# Designing a minibinder for a Paenibacillus proteinase inhibitor

An aspartate sits beside a greasy patch of leucine and proline on our target, an intracellular proteinase inhibitor from an unclassified Paenibacillus.

Target sequence: MTNMSSWILILVLLSLSEEEDKPSHYIASGGATVQQPFSINPEFVHIKLLMKNNSRHEVNVSLTHLDTSTVYFARTIAVGESLDWININEGFTQGMRTGDYLLQWSGGGYRVEGEVWGSAGSDPDTAPLSY

Starting binder, 86 residues: NNKNGYREGESGIGYEYDGKTDIVTLSFKGRVLKELPGEEALTASQNKLATLERVARKYPKLATEAIKQQIRDLREIIAELRELLQ

Computed backbone of the complex, before any changes:
Amino acid sequence: MTNMSSWILILVLLSLSEEEDKPSHYIASGGATVQQPFSINPEFVHIKLLMKNNSRHEVNVSLTHLDTSTVYFARTIAVGESLDWININEGFTQGMRTGDYLLQWSGGGYRVEGEVWGSAGSDPDTAPLSY
Amino acid sequence: NNKNGYREGESGIGYEYDGKTDIVTLSFKGRVLKELPGEEALTASQNKLATLERVARKYPKLATEAIKQQIRDLREIIAELRELLQ
């Protein structure tokens, strides 16, 4: 892609809750790409993410651990659908690597409209977030 | 506490503080993200700023004008919250 005039990089606040019973809610809204950096602390390595696509088009979401470039997921969320990603259920049973992460949304040239609820905890837990 | 505050930064990140309830509403482009007690909102904002500053410093490809503007806006919001909560 050599034409940058249609590509918009937008950063939106994301912090995972450090209180295990109450997820934090964030908006992924704006341009065709939304980037949400956040950190995982060594005390709270079990995470849950609920990502809802409110756009009129499919969105792609990916989660990358920045120091290692490890991609934990790269998924498509259809119009009106949600993705529930819990590390325990996805095979990362010992928890996530600590450090800085990037949650990235891409609308494939279309504006991203989405929401994310996220939590981090010290104990393994498979129960989905509710919102 | 009878102090109130409001700011929407150029990046779209904003806050509103109601001194009577001690609730900060954090927002993005007018959409409410979170409502927190003042001290918790200050801590959350400080933690987010630290993450953004670290990411921008450590990963130059992510150090866009968008992240830099969010950093500036968060610094102003944090400064105002510190004053309002004293």

That aspartate is target D100, and binder R54 starts out paired with it. All structures and outcomes here come from computer prediction, not experiment. Each variant is compared with the template, the best design so far.

## The binder's sheet and first helix

True or false: K34→R + K48→N + Y59→H + K68→E is predicted to favor binding.

Result: True. The binder shifts, and its hydrogen bonds from position 34 to target S24, 48 to the target backbone, and 59 to target D67 disappear. N48 still touches target L13, H59 keeps target L66, and position 68 has no steady partner. These contacts don't explain the gain. This variant becomes the template.

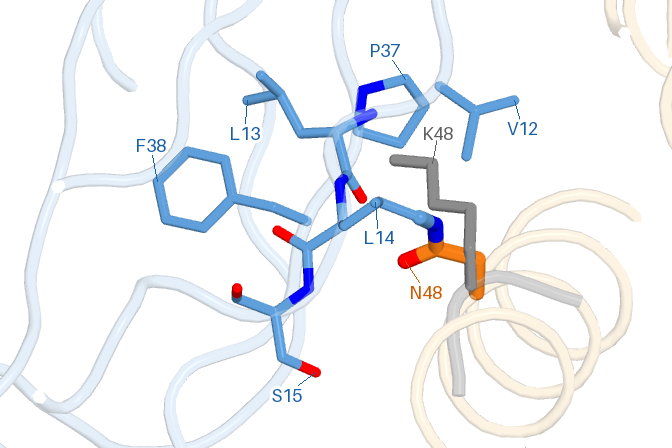
K48→N, with the old side chain gray, the new one orange, and target residues including L13, L14 and P37 blue. In every panel, a dashed line is a polar contact in that particular model; the description keeps to bonds found in a majority of the models.

Say we introduce L26→F + E40→S. Is the prediction a gain, a loss or no real change?

Result: A gain. F26 reaches target L14, which the smaller leucine did not, while position 40 stays out of contact. Extra hydrophobic contact may help, though neither change is tested alone. Both join the template.

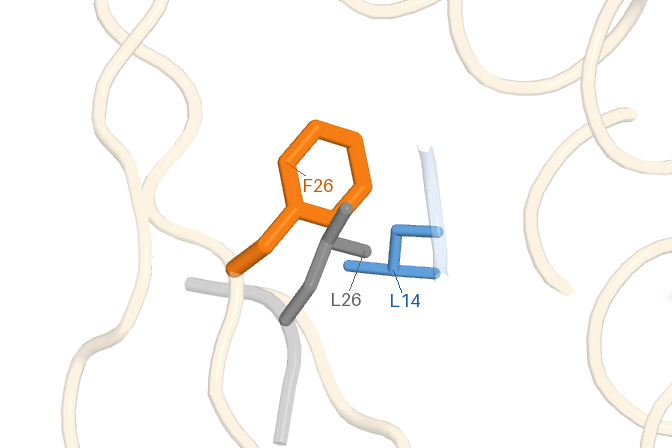
L26→F beside target L14.

Would R31→E + V32→A + T51→D + K58→E give a better predicted binder?

Result: No, a far worse one, which cannot be placed reliably. In the template, R31 and K58 form salt bridges with target E115 and D67, T51 hydrogen-bonds to target S39, and V32 grazes target H25. Facing an acidic surface with more acid plausibly causes repulsion.

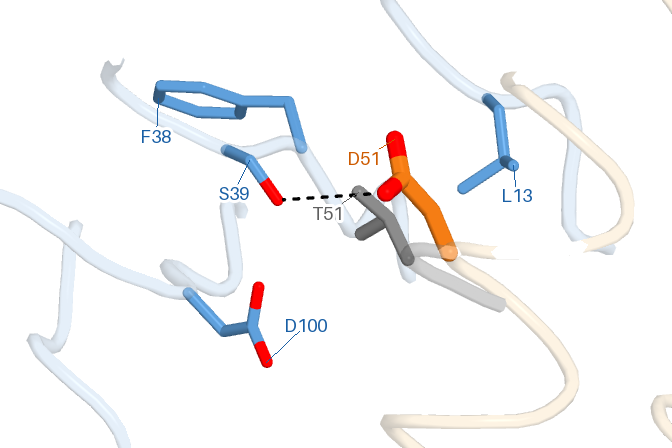
T51→D near target F38, S39 and D100.

Is the F26→L + F28→I + R54→M + A66→G variant predicted to bind more strongly?

Result: No, much more weakly, with no dependable binding position. Methionine cannot reproduce R54's salt bridge to target D100, and the rings that covered target L11, L14 and I27 are gone. Glycine may also loosen the second helix. Any of these could contribute.

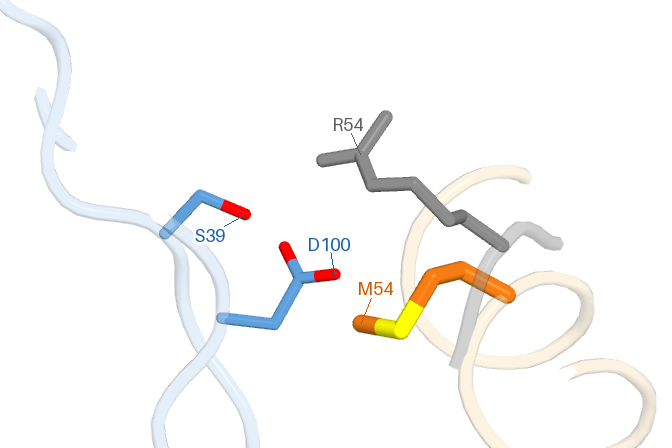
R54→M beside target S39 and D100.

## Around target P37 and S24

Is predicted binding lost with N1→S + L52→F?

Result: No, it is preserved. Position 52 trades target V12 for P37, apparently an even exchange of hydrophobic partners, and position 1 has no steady contact. The template stays.

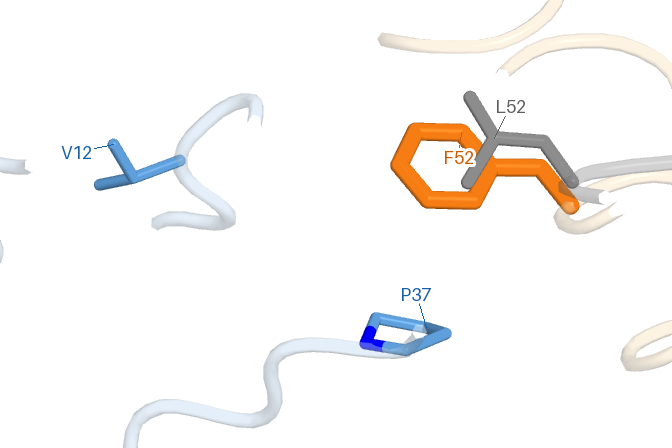
L52→F with target V12 and P37.

Should we expect V32→N + R34→Q + N48→I + T51→I to boost binding?

Result: No, expect a steep decline. The isoleucines lie against the target but give up hydrogen bonds, from N48 to the backbone of target S15 and from T51 to target S39. N32 loses touch, Q34 makes only glancing contact, and the binder shifts, loosening R54 against target D100. Added grease seems a poor substitute for these polar contacts.

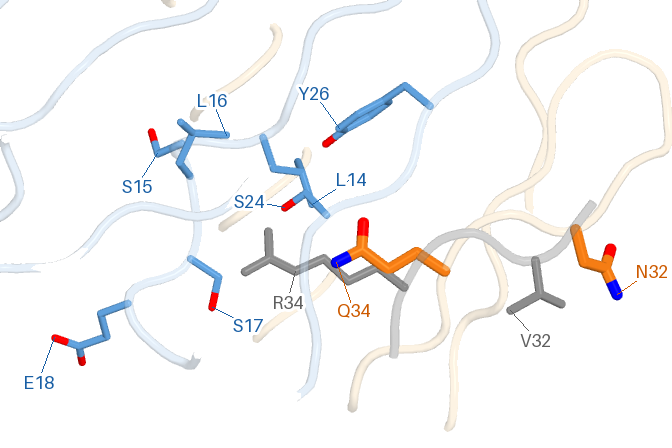
R34→Q + V32→N near target L14, S24 and Y26.

True or false: L52→Q + K58→R is predicted to favor binding.

Result: False; it is predicted to disfavor binding. Polar Q52 moves from target V12 to another hydrophobic residue, I10. R58 keeps the positive charge but only brushes target D67, so charge alone does not appear to secure that salt bridge.

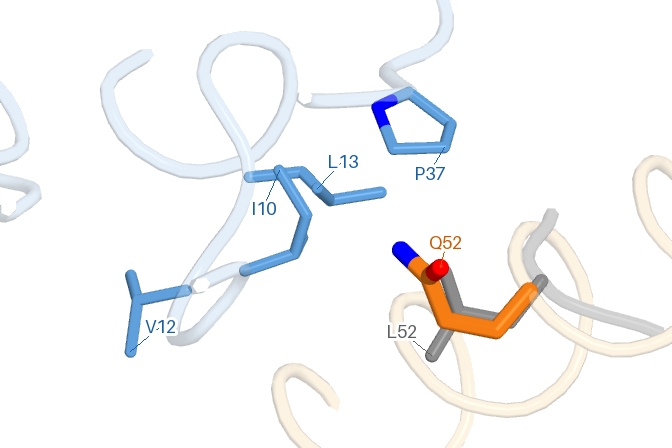
L52→Q among target I10, V12 and P37.

Say we make L52→Y + K58→Y. Does predicted binding rise, fall or hold?

Result: It falls. Y52 meets target P37 and hydrogen-bonds to the backbone of target I10, and binder H59 gains a bond to target D67. However, Y58 loses the salt bridge, and binder R54 and V55 fit less closely against target D100. Those losses may outweigh the additions.

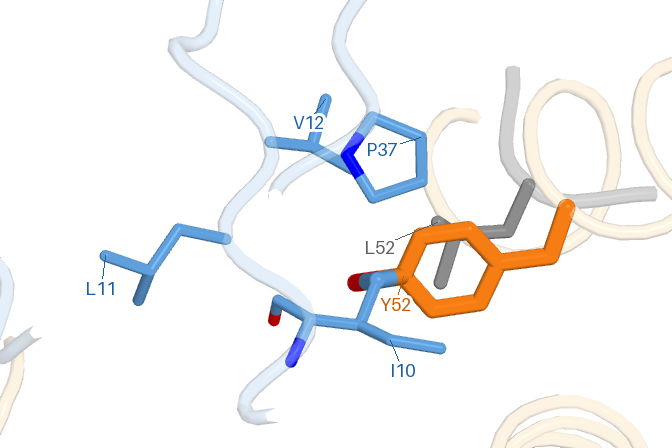
L52→Y with target I10, V12 and P37.

Would R34→K + S40→E + K61→Q + I67→M make a better predicted binder?

Result: No, an equivalent one. The binder shifts, and K34 replaces arginine's light contacts with a hydrogen bond to the backbone of target K22. M67 skims target P37 as isoleucine did, while positions 40 and 61 have no steady partners. The template is kept.

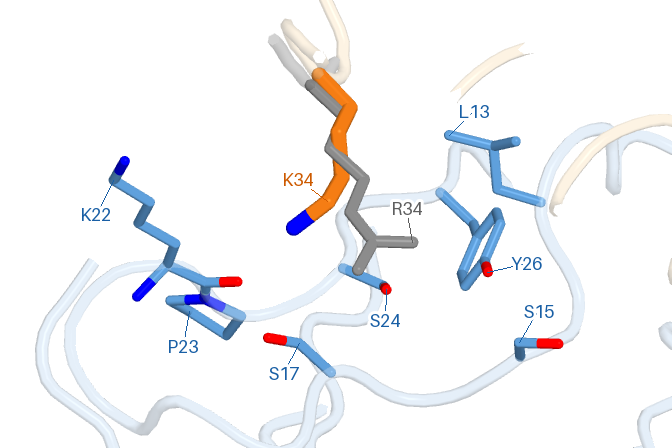
R34→K near target K22, S24 and Y26.

## The strands facing target I27 and E115

Is the F28→Y + R31→H + N48→K + L52→Q variant predicted to bind more strongly?

Result: No, more weakly. H31 keeps target I27 but loses the salt bridge to target E115. Y28 leaves target L11 and I27 for V12 and L13, and Q52 makes only faint contact. K48 regains its original backbone hydrogen bonds, which apparently do not compensate.

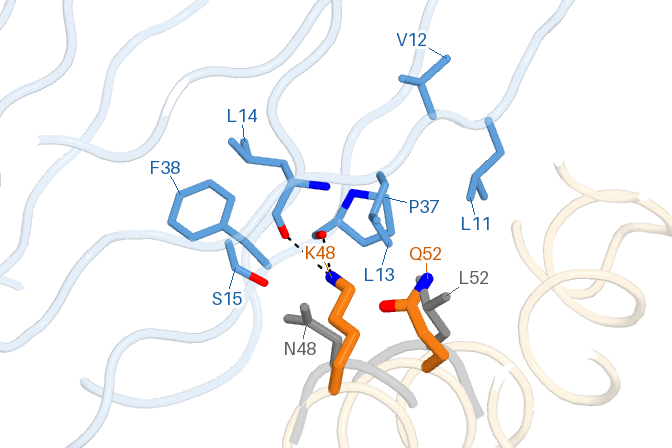
N48→K + L52→Q near target V12, L13, L14 and P37.

Is predicted binding lost with R31→Q + L33→R + R34→N + R54→L?

Result: Yes, it declines sharply, and the binder's placement becomes uncertain. The arginines that paired with target E115 and D100 are gone, and a charge replaces the leucine that rested on target H25 and Y26. No single cause can be isolated.

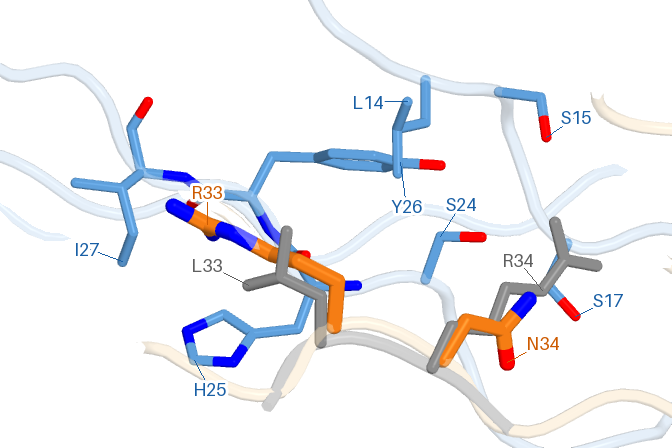
L33→R + R34→N, laid onto the template's pose, near target S24, H25, Y26 and I27.

Should we expect a boost in binding from R31→H + N48→Q + R54→H + V55→I?

Result: No, expect a large drop, with no trustworthy complex to inspect. Histidine is shorter than arginine and mostly uncharged, so it probably cannot sustain the salt bridges to target E115 and D100. The bulkier I55 might also crowd valine's niche among target P37, L66 and D100.

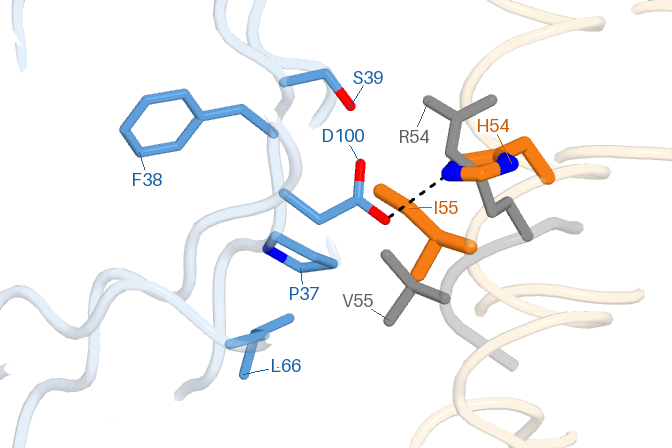
V55→I + R54→H near target P37, S39, L66 and D100.

## The helices and the rim of the site

True or false: N1→S + E39→R + L52→F is predicted to favor binding.

Result: True. F52 again moves from target V12 to P37. The binder shifts, settling R34 against target S24 and T51 against target P37, although K29 now approaches the like-charged target R111. Since the other two changes were neutral together, E39→R makes the difference here. It has no steady target contact, so a longer-range attraction to this acidic target is only a possibility. This variant becomes the template.

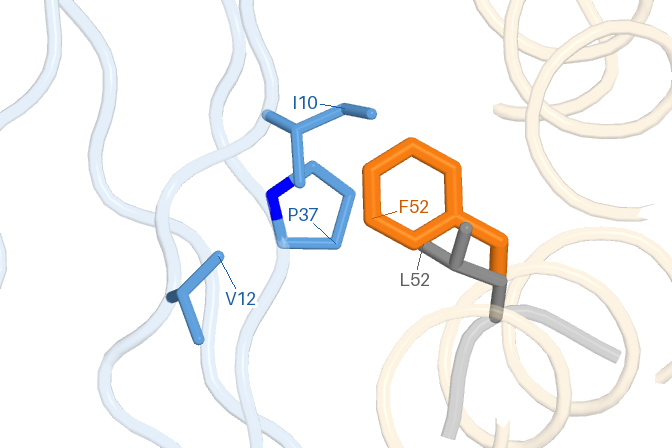
L52→F with target I10, V12 and P37.

Say we try L36→A + K58→L + Q70→E. Is a gain, a loss or no real change predicted?

Result: A large loss. L58 cannot form the salt bridge to target D67. E70 lacks the amide that can donate a hydrogen bond to the backbone of target I8, and retains only slight contact with target L9. A36 no longer grazes target E20. The lost polar links are plausible causes.

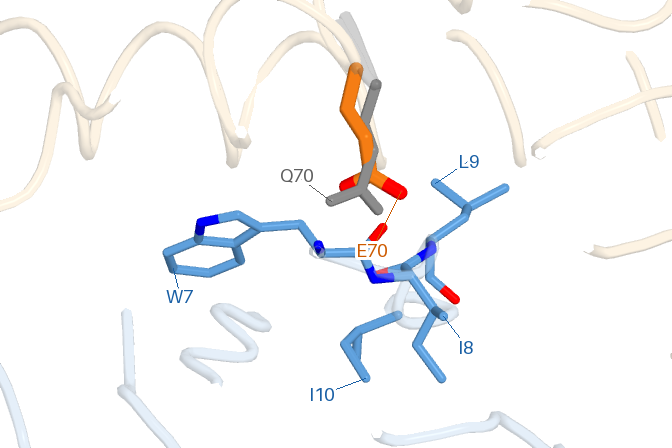
Q70→E beside target I8, L9 and I10.

Would R34→D + T64→N yield a better predicted binder?

Result: No, a far worse one. D34 loses the hydrogen bond to target S24, and N64 loses a light touch on target Q35. The binder shifts, breaking R31's salt bridge to target E115. Repulsion between D34 and nearby target E20 may contribute.

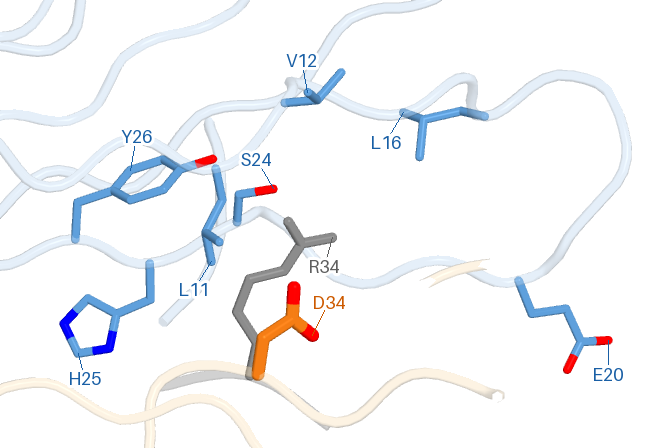
R34→D near target E20, S24 and Y26.

Is the R34→K + S45→L + F52→L + T64→N variant predicted to bind more strongly?

Result: No, much more weakly. K34 exchanges target S24 for a salt bridge to E20, L52 touches target L9 and P37, L45 has no steady partner, and N64 brushes target W7 and Q35. Binder I67 loses target P37. The contacts hardly explain so large a drop. T64→N appears in both this variant and the previous one, but never alone.

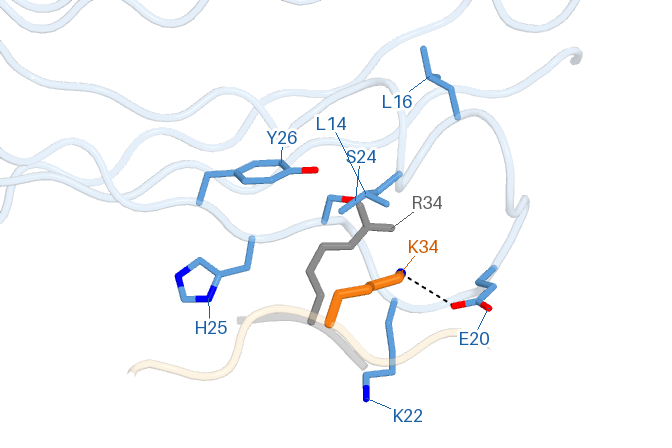
R34→K near target E20, K22 and S24.

## What this target wants

The best design carries N1→S + L26→F + K34→R + E39→R + E40→S + K48→N + L52→F + Y59→H + K68→E. It is predicted to bind far better than the start, with a confidently modelled interface.

Final sequence: SNKNGYREGESGIGYEYDGKTDIVTFSFKGRVLRELPGRSALTASQNNLATFERVARKHPKLATEAIEQQIRDLREIIAELRELLQ

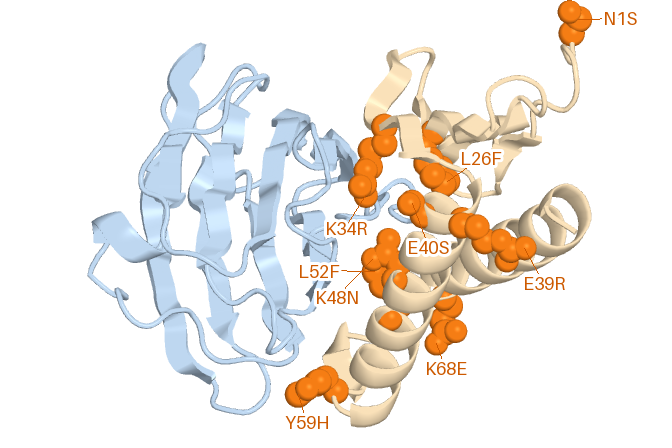
The final complex, with the target pale blue, the binder pale orange, and side chains that differ from the start as orange spheres.

The predictions favor positive side chains facing the target's acids: binder R31 at E115, R54 at D100 and K58 at D67. Every variant replacing one fares worse, though always alongside other changes. They also favor arginine at binder position 39, just outside the contact area.

Hydrophobic binder residues cover the ground between: F28 and L33 at target I27, leucine or phenylalanine at 52 near target P37, and V55 and L62 at target L66. Hydrogen bonds run from binder T51 to target S39, R34 to target S24, and Q70 to the backbone of target I8.

The predictions argue against acids at binder positions 31, 34, 51, 58 and 70, against glutamine at 52, and against giving up established polar contacts for extra hydrophobic bulk.